Nanobody substitutions against a secreted Pseudomonadota protein

The target is a secreted protein from Pseudomonadota, and the chain used here may be only one domain of it.

Target sequence: MKQVVLATTFIVASSSIYAQTETEVVKPAPTVSTQAQSKFFDAINQHCGQSYQGEVTVDTPASGGFSGDLIMHVRKCSDQRIEIPFHVGDDHSRTWILTQTGSGISLKHDHRQPDGNYDQLTMYGGHTEDAGYASAQSFPVDAYSQELFIELGVPQSNTNIWQMYIHEETFTYRLIREGREFRVDFDLTEPVETPVTPWGYAD

Starting nanobody, with both chains numbered sequentially as shown: QVQLVESGGGLVQSGDSLRLSCTASGRNFNIYFMGWYRQAPGKRRELVADITLGGSSTYADSVKGRFTISRDNTKDTVYLQMNSLKPEDTAVYYCNALLLELLISYWGKGTQVTVSS

Folding the sequences together gives this model.
Amino acid sequence: MKQVVLATTFIVASSSIYAQTETEVVKPAPTVSTQAQSKFFDAINQHCGQSYQGEVTVDTPASGGFSGDLIMHVRKCSDQRIEIPFHVGDDHSRTWILTQTGSGISLKHDHRQPDGNYDQLTMYGGHTEDAGYASAQSFPVDAYSQELFIELGVPQSNTNIWQMYIHEETFTYRLIREGREFRVDFDLTEPVETPVTPWGYAD
Amino acid sequence: QVQLVESGGGLVQSGDSLRLSCTASGRNFNIYFMGWYRQAPGKRRELVADITLGGSSTYADSVKGRFTISRDNTKDTVYLQMNSLKPEDTAVYYCNALLLELLISYWGKGTQVTVSS
């Protein structure tokens, strides 16, 4: 029994060490978005699950390419991310992705081929550079997108500013640059049937 | 940059057919919506037909059943088959390439179609 005393001492030492090492819970990094940006995000989140029909209200110079129904679907929502498919007739290639970042809000365009693969022109967009308003945010083109546009031979888009407005009865998607304005207004008072799953996404 | 060259226009009789072609040069033809527009004297330019990346086509009511748009991405070419032509189809026909994602549009110089009665 002389060796049992040594074993007891060993166990006590081990138990004391483990009992004193607490695992600290790592707190999430704080978001630094403004109150206006948080309210903007929350206002869109209130529409989660809903689909709305839109109308092109500005297209200068006229493109003529928007035929068929224009439908937004506030499809997937969280405190930090909103996914909004934008359907143009049977073209289900586009999803707007809003993300609350460490410094504001990012807008990305997820653009897919009919088989669900990524398009060459995908995940382009902008990031807020000011506080904006609870009802309106601007997303000047980001550096990733500018490099992509140069690579794809469309550098005139390197001055793009995307904008999104959220009001009680209307959601707006707007694109501007020198010599170009495009605007779609969606009627939030009249929900419509949810479209098919956007290309590259699963239910 | 994309450059568009139309061909296939001409003078025809009522009831005839024509096939317009628009060949694109430049980068990435396959990322563009392609369309045909027309402008008659004293009128605004109007959409005739367009074709999406997914292959869906839209037609003006005045040409439905008579005109067919198609594209061949291996030849960087869009076509407009025009059947049962009428005098009111007389116009300059323009090819358009649209990158809808960025609202970038290119226009051809046009090709004249004249349909006599």
């Amino acid at each position: 029994m002389k060796q049992v005393v040594l074993a007891t001492t060993f166990i006590v030492a081990s138990s004391s060490i483990y009992a004193q090492t607490e695992t600290e819970v790592v707190k999430p990094a704080p978001t630094v978005s403004t109150q206006a940006q948080s309210k903007f995000f929350d206002a869109i989140n209130q529409h989660c699950g809903q689909s709305y029909q839109g109308e092109v209200t500005v297209d200068t110079p006229a493109s003529g390419g928007f035929s068929g129904d224009l439908i937004m679907h506030v499809r997937k929502c969280s405190d930090q991310r909103i996914e909004i498919p934008f359907h143009v007739g049977d073209d289900h290639s586009r999803t707007w992705i809003l993300t609350q970042t460490g410094s504001g809000i990012s807008l990305k365009h997820d653009h897919r081929q009919p088989d669900g693969n990524y398009d060459q022109l995908t995940m382009y967009g902008g990031h807020t550079e000011d506080a904006g308003y609870a009802s309106a945010q601007s997303f000047p083109v980001d550096a990733y997108s500018q490099e992509l546009f140069i690579e794809l031979g469309v550098p005139q888009s390197n001055t793009n500013i995307w904008q999104m407005y959220i009001h009680e009865e209307t959601f707006t998607y707007r694109l501007i640059r020198e010599g170009r304005e495009f605007r779609v207004d969606f009627d939030l008072t009249e929900p419509v049937e949810t479209p098919v799953t956007p290309w590259g996404y699963a239910d | 940059q994309v450059q568009l060259v139309e061909s296939g226009g001409g003078l025809v009789q009522s009831g005839d057919s024509l096939r317009l072609s628009c060949t694109a040069s430049g980068r990435n033809f396959n990322i563009y919506f392609m369309g045909w527009y027309r402008q008659a004297p004293g009128k605004r330019r109007e959409l005739v037909a367009d074709i999406t990346l997914g292959g869906s086509s839209t037609y003006a009511d005045s040409v439905k059943g008579r005109f067919t748009i198609s594209r061949d991405n291996t030849k960087d070419t869009v076509y407009l088959q025009m059947n049962s032509l009428k005098p009111e189809d007389t116009a300059v026909y323009y090819c358009n390439a649209l990158l809808l994602e960025l609202l970038i549009s290119y226009w051809g110089k046009g090709t004249q179609v004249t349909v006599s009665s």

Every structure here was computed, and every judgement about binding rests on those models and how their interfaces scored, not on a measurement.

The first candidate carried N28G, in CDR1 of the binder. The Asn28 side chain hydrogen-bonded to the backbone of the target's Leu152, in a helix. In silico, the candidate performed about the same as the parent sequence, which was kept. Gly28 made no steady contact with the target, and a hydrogen bond from the binder's Tyr37 to the backbone of the target's Gly64 also disappeared. The Asn28 bond probably contributes little to the predicted binding.

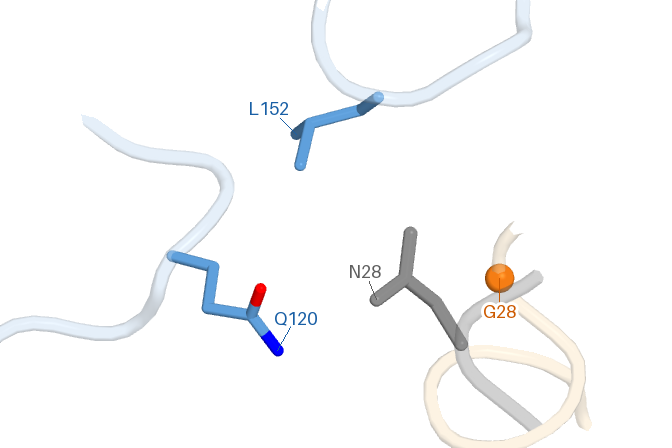
Close-up of N28G, with the old side chain in gray, the new one in orange and the target's Gln120 and Leu152 in blue. Dashes in these pictures mark polar contacts in a single prediction; the text counts only contacts that most of the models share.

Next came L98N/L102Y, both in CDR3. Leu98 lay against the target's Gly65. Leu102 sat among the target's Leu121, Tyr124, Phe149, Val154 and Ser157, while its backbone hydrogen-bonded to Arg177. This candidate underperformed the parent sequence in silico, so neither substitution was carried forward. The model did not place it with confidence, so its new contacts cannot be read. One plausible reason is that a polar Asn and a bulkier Tyr suit these surroundings less well than two leucines, but the pair was not separated.

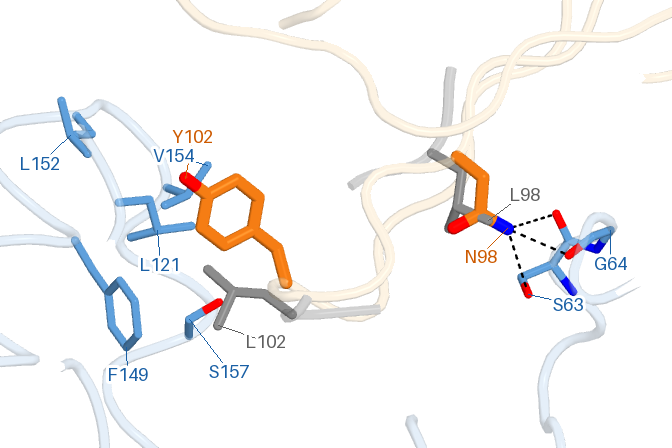
Close-up of L98N/L102Y, with the target's Ser63, Gly64, Leu121, Phe149, Leu152, Val154 and Ser157.

L103I was tried on the same parent sequence. Leu103, also in CDR3, rested against the target's Phe66, Leu175, Arg180 and Phe182, and its backbone hydrogen-bonded to Arg177 and Arg180. The candidate was level with the parent sequence in silico and was not adopted. Ile103 kept all of these contacts, although the bond from the binder's Tyr37 to Gly64 was lost. Leucine and isoleucine are equally greasy and similar in size, which likely explains the tie.

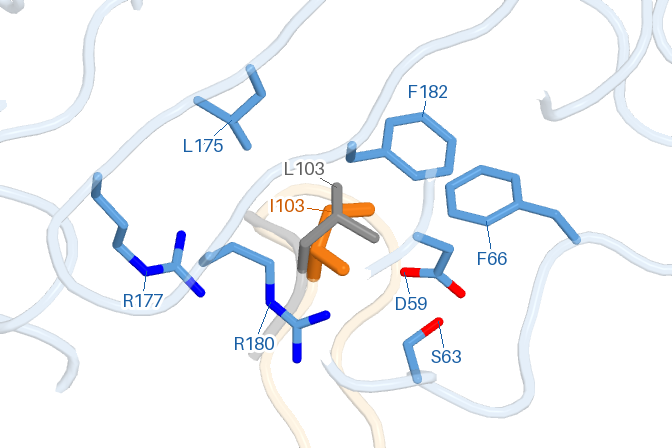
Close-up of L103I, with the target's Asp59, Ser63, Phe66, Leu175, Arg177, Arg180 and Phe182.

S105Q changed a CDR3 residue that had no steady contact with the target. The candidate outperformed the parent sequence in silico and became the new parent. The longer Gln105 side chain hydrogen-bonded to the backbone of the target's Ala62 and lay against Ser63, both in a loop, while the Tyr37 bond to Gly64 was again absent. The gain probably comes from a polar side chain long enough to reach that loop.

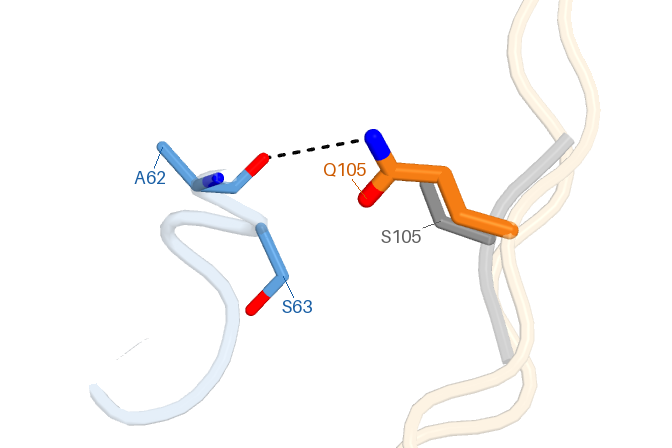
Close-up of S105Q, with the target's Ala62 and Ser63.

L100Y replaced a CDR3 leucine that touched the target's Gly65 and Phe66. In silico, this candidate underperformed the parent sequence, and Leu100 stayed. Tyr100 still met Phe66 but exchanged Gly65 for the target's Val88 and Arg94. More contacts did not mean a better prediction here; the larger, partly polar ring may simply fit less well.

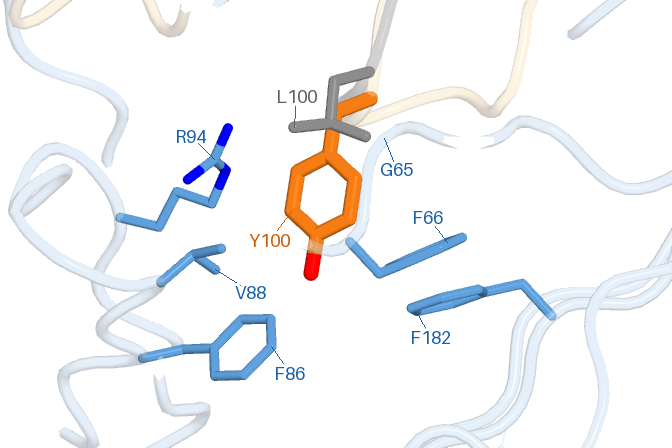
Close-up of L100Y, with the target's Gly65, Phe66, Phe86, Val88, Arg94 and Phe182.

L103E returned to the leucine held among the target's Phe66, Leu175, Arg180 and Phe182. The candidate fell far short of the parent sequence in silico and was dropped. Glu103 kept those neighbours and the backbone hydrogen bonds, and even formed a salt bridge with Arg180. However, it also brought a negative charge close to the target's Asp59, which is negative too. That repulsion, together with the cost of placing a charge among greasy side chains, likely outweighed the salt bridge.

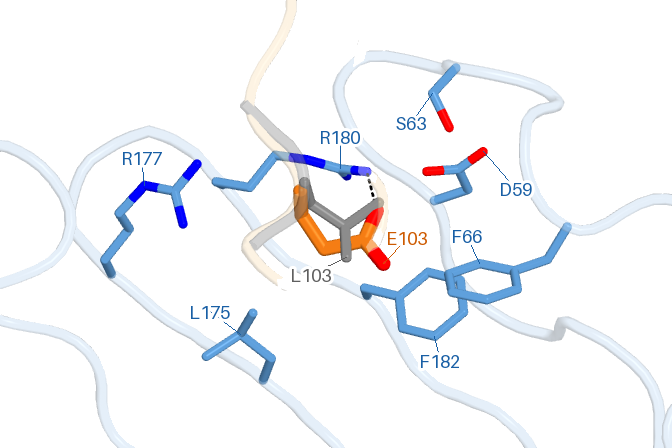
Close-up of L103E, with the target's Asp59, Ser63, Phe66, Leu175, Arg177, Arg180 and Phe182.

L98Q/L103N altered two CDR3 leucines together. In this parent sequence Leu98 lay against the target's Ser63, and Leu103 had the neighbours already described. The candidate underperformed in silico, leaving the parent sequence as it was. Gln98 held on to Ser63, but Asn103 kept only its backbone hydrogen bonds to Arg177 and Arg180. The binder's Glu101 also lost its contact with the target's Leu121. The shorter, polar Asn probably gave up useful hydrophobic contact, though the effect of Gln98 was not isolated.

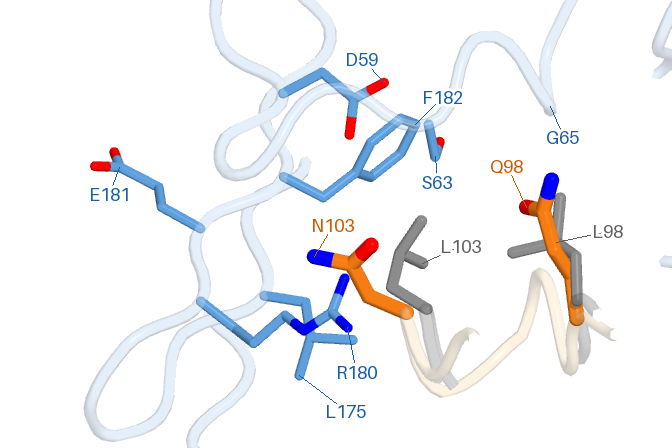
Close-up of L98Q/L103N, with the target's Asp59, Ser63, Gly65, Leu175, Arg180, Glu181 and Phe182.

Y32N/Y106K paired a CDR1 substitution with one in CDR3. Tyr32 only grazed the target's Val154, whereas Tyr106 hydrogen-bonded to Gln156. In silico, the candidate underperformed by a wide margin, and both tyrosines were retained. The whole binder moved in the model. Asn32 hydrogen-bonded to the target's Asp91, and the binder's Phe29 and Asn30 picked up new contacts, but Lys106 had little more than a glancing touch on Gln156. Bonds made by the binder's Asn28 and Gln105 were lost as well. With two substitutions and a shifted pose, the cause cannot be assigned to either one.

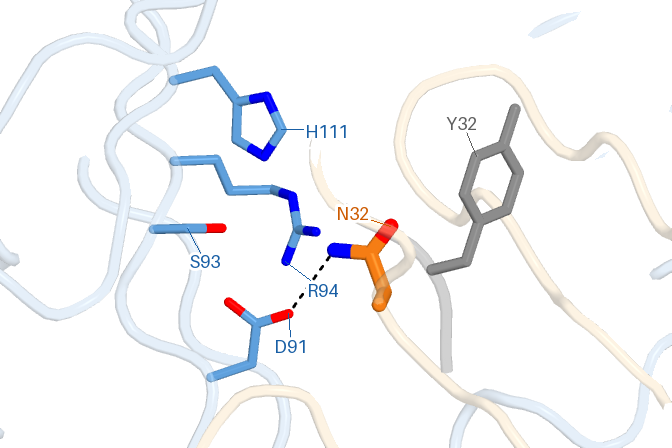
Close-up of Y32N from the Y32N/Y106K candidate, with the old binder laid onto the new pose and the target's Asp91, Ser93, Arg94 and His111 shown.

L103Y put an aromatic ring in place of Leu103 and its contacts with Phe66, Leu175, Arg180 and Phe182 of the target. The candidate underperformed the parent sequence in silico and was not kept. Tyr103 touched the same four residues and preserved the backbone hydrogen bonds, so the contact list does not explain the drop. The ring's extra bulk and its polar hydroxyl are possible reasons.

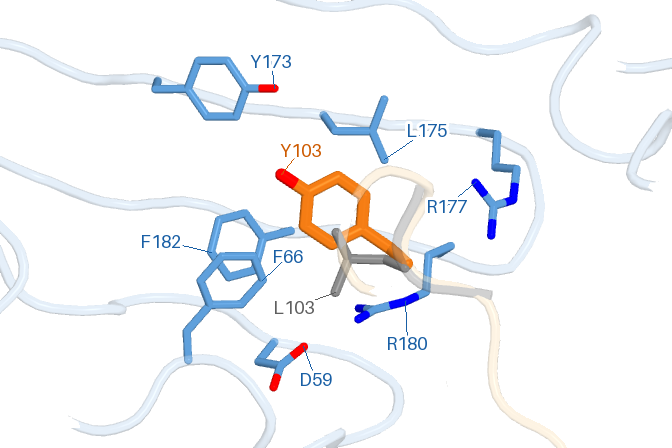
Close-up of L103Y, with the target's Asp59, Phe66, Tyr173, Leu175, Arg177, Arg180 and Phe182.

L100V/E101L changed neighbouring CDR3 residues. Leu100 touched the target's Gly65 and Phe66. Glu101 formed a salt bridge with Arg94, hydrogen-bonded to His111 and lay against His111 and Leu121. This candidate also underperformed in silico, and the parent sequence stood. Val100 kept Phe66 alone. Leu101 still rested against Arg94, His111 and Leu121, and its backbone gained a hydrogen bond to the target's Tyr124, but it could not pair with Arg94's positive charge. Losing that pairing is a likely reason, though the two substitutions were not tested apart.

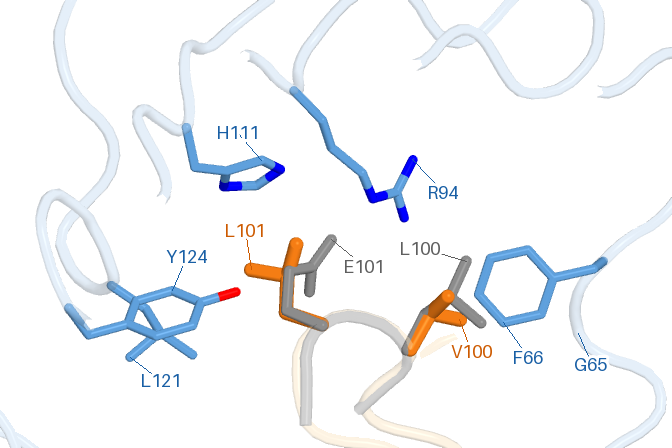
Close-up of L100V/E101L, with the target's Gly65, Phe66, Arg94, His111, Leu121 and Tyr124.

L103Q tested an uncharged polar side chain where Leu103 met Phe66, Leu175, Arg180 and Phe182 of the target. It underperformed the parent sequence in silico, and the leucine remained. Gln103 gained a hydrogen bond to Arg180 and kept its backbone bonds, but lost Phe66. A polar group among mostly hydrophobic neighbours probably costs more than the added bond returns.

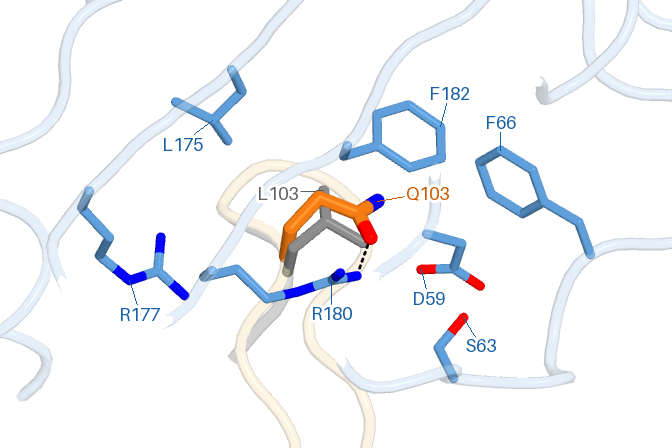
Close-up of L103Q, with the target's Asp59, Ser63, Phe66, Leu175, Arg177, Arg180 and Phe182.

L100V/I104V trimmed two CDR3 side chains. Leu100 touched the target's Gly65 and Phe66, and Ile104 lay against Val154 and Gln156. The candidate outperformed the parent sequence in silico and replaced it. Val100 kept Phe66, Val104 kept Gln156, and the binder's Leu102 no longer touched the target's Ser157. The contacts became fewer, so they do not explain the gain. Smaller side chains may fit more easily, but neither substitution can be credited alone.

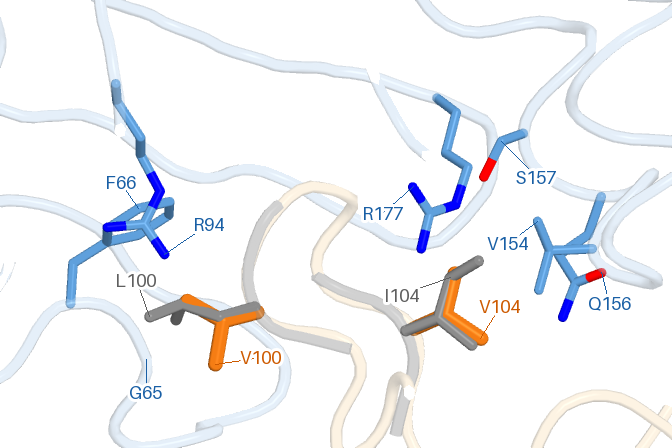
Close-up of L100V/I104V, with the target's Gly65, Phe66, Arg94, Val154, Gln156, Ser157 and Arg177.

L103W/Y106V was built on that new parent sequence. Here Leu103 lay against the target's Phe66, Arg180 and Phe182, with its backbone bonded to Arg177 and Arg180, and Tyr106 hydrogen-bonded to Gln156. In silico, the candidate came out far behind, and both substitutions were discarded. Its placement was not predicted with confidence, so no new contacts can be described. Trp103 may be too large for its surroundings, and Val106 cannot replace the tyrosine's side-chain hydrogen bond, but the two effects remain entangled.

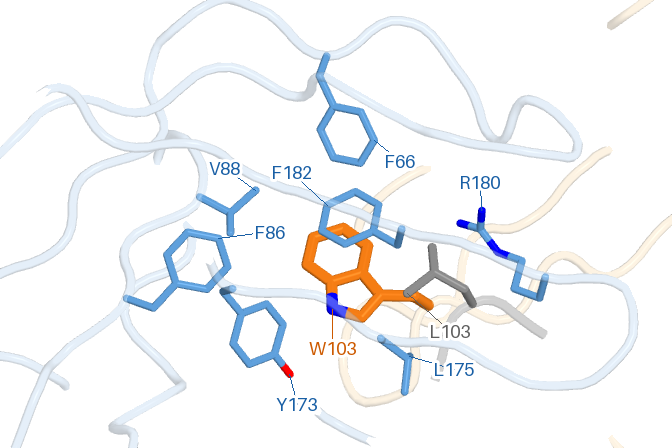
Close-up of L103W from the L103W/Y106V candidate, with the target's Phe66, Phe86, Val88, Tyr173, Leu175, Arg180 and Phe182.

L53S altered a CDR2 residue with no steady contact with the target. The candidate outperformed the parent sequence in silico and became the parent in turn. Ser53 made no steady contact either. Elsewhere, the binder's Asn30 gained a hydrogen bond to the target's Gln120, but how the substitution led to that, or whether it accounts for the improvement, is unclear.

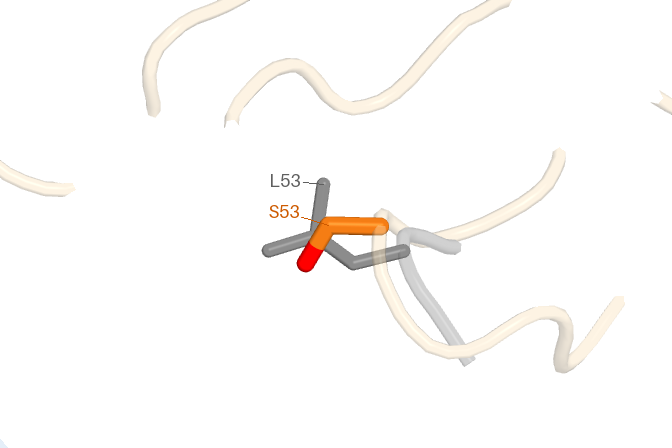
Close-up of L53S, where no target residue is close enough to be drawn.

N30S/T58R combined CDR1 and CDR2 substitutions. Asn30 had the hydrogen bond to Gln120, while Thr58 had no steady contact with the target. The candidate matched the parent sequence in silico, so nothing was carried forward. Ser30 only brushed Gln120, whereas Arg58 hydrogen-bonded to the target's Ser67. One polar contact was exchanged for another, which may be why the prediction hardly moved.

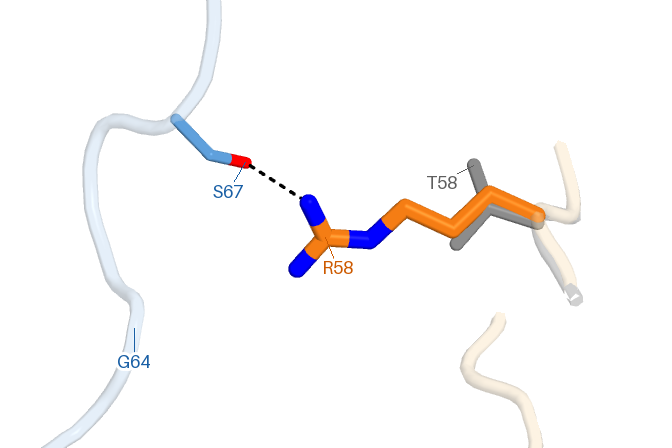
Close-up of T58R from the N30S/T58R candidate, with the target's Gly64 and Ser67.

I31L exchanged one greasy CDR1 residue for another of the same size; Ile31 had scarcely met the target's Gln120. In silico, the result was on a par with the parent sequence, which was retained. Leu31 lay against Gln120 and Leu152, yet this added contact brought no clear predicted benefit.

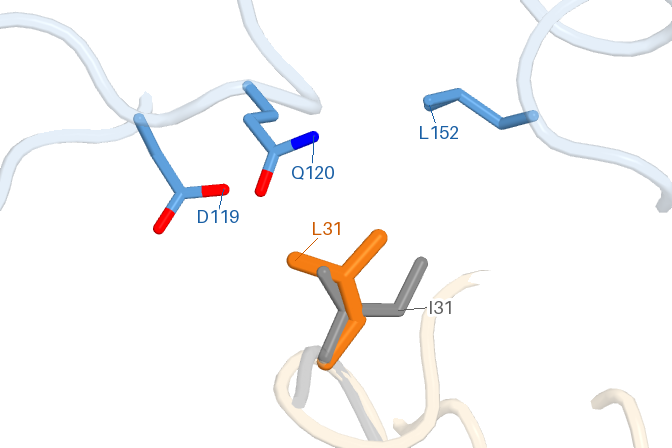
Close-up of I31L, with the target's Asp119, Gln120 and Leu152.

The best design overall was therefore the parent sequence carrying L53S, L100V, I104V and S105Q, which far outperformed the starting nanobody in silico.

Best design: QVQLVESGGGLVQSGDSLRLSCTASGRNFNIYFMGWYRQAPGKRRELVADITSGGSSTYADSVKGRFTISRDNTKDTVYLQMNSLKPEDTAVYYCNALLVELLVQYWGKGTQVTVSS

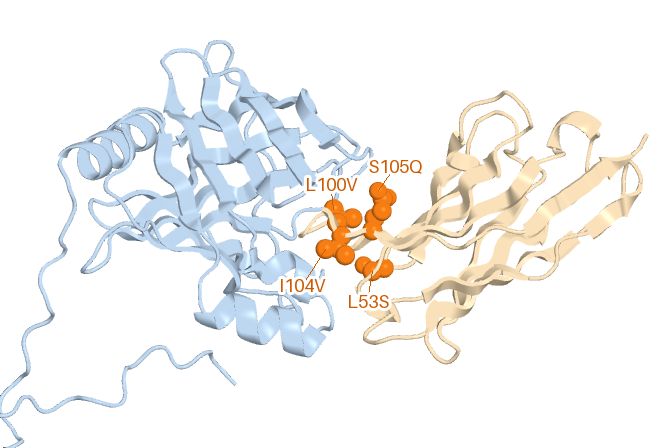
The whole complex, with the target in pale blue, the binder in pale orange and the side chains that differ from the starting nanobody as orange spheres.

The predictions favor a binder whose CDR3 carries most of the interface. Position 103 needs a medium-sized, purely hydrophobic side chain against the target's Phe66 and Phe182: Leu and Ile were equivalent, while Glu, Gln and Tyr each did worse alone, and Asn and Trp did worse in pairs. Charge, polarity and large rings are best avoided there. Leu102 occupies another largely hydrophobic site, beside the target's Leu121, Tyr124 and Phe149, and keeping it is sensible, though it was only tested alongside a change at 98. At 101, an acid suits the target's Arg94 and His111, with the same caution about paired substitutions. At 105, a long polar side chain such as Gln can reach the loop at Ala62 and Ser63. Position 100 did not favor Tyr, while Val at 100 and 104 was favorable as a pair. Tyr106, which bonds to the target's Gln156, is worth keeping, although it was never changed alone. The CDR1 contacts made by residues 28 and 31 appear more forgiving, and Ser at 53 is favored for reasons the contacts do not settle. Across the series, the number of contacts was a poor guide: side chains that suited their surroundings in size and polarity fared better than those that merely touched more of the target.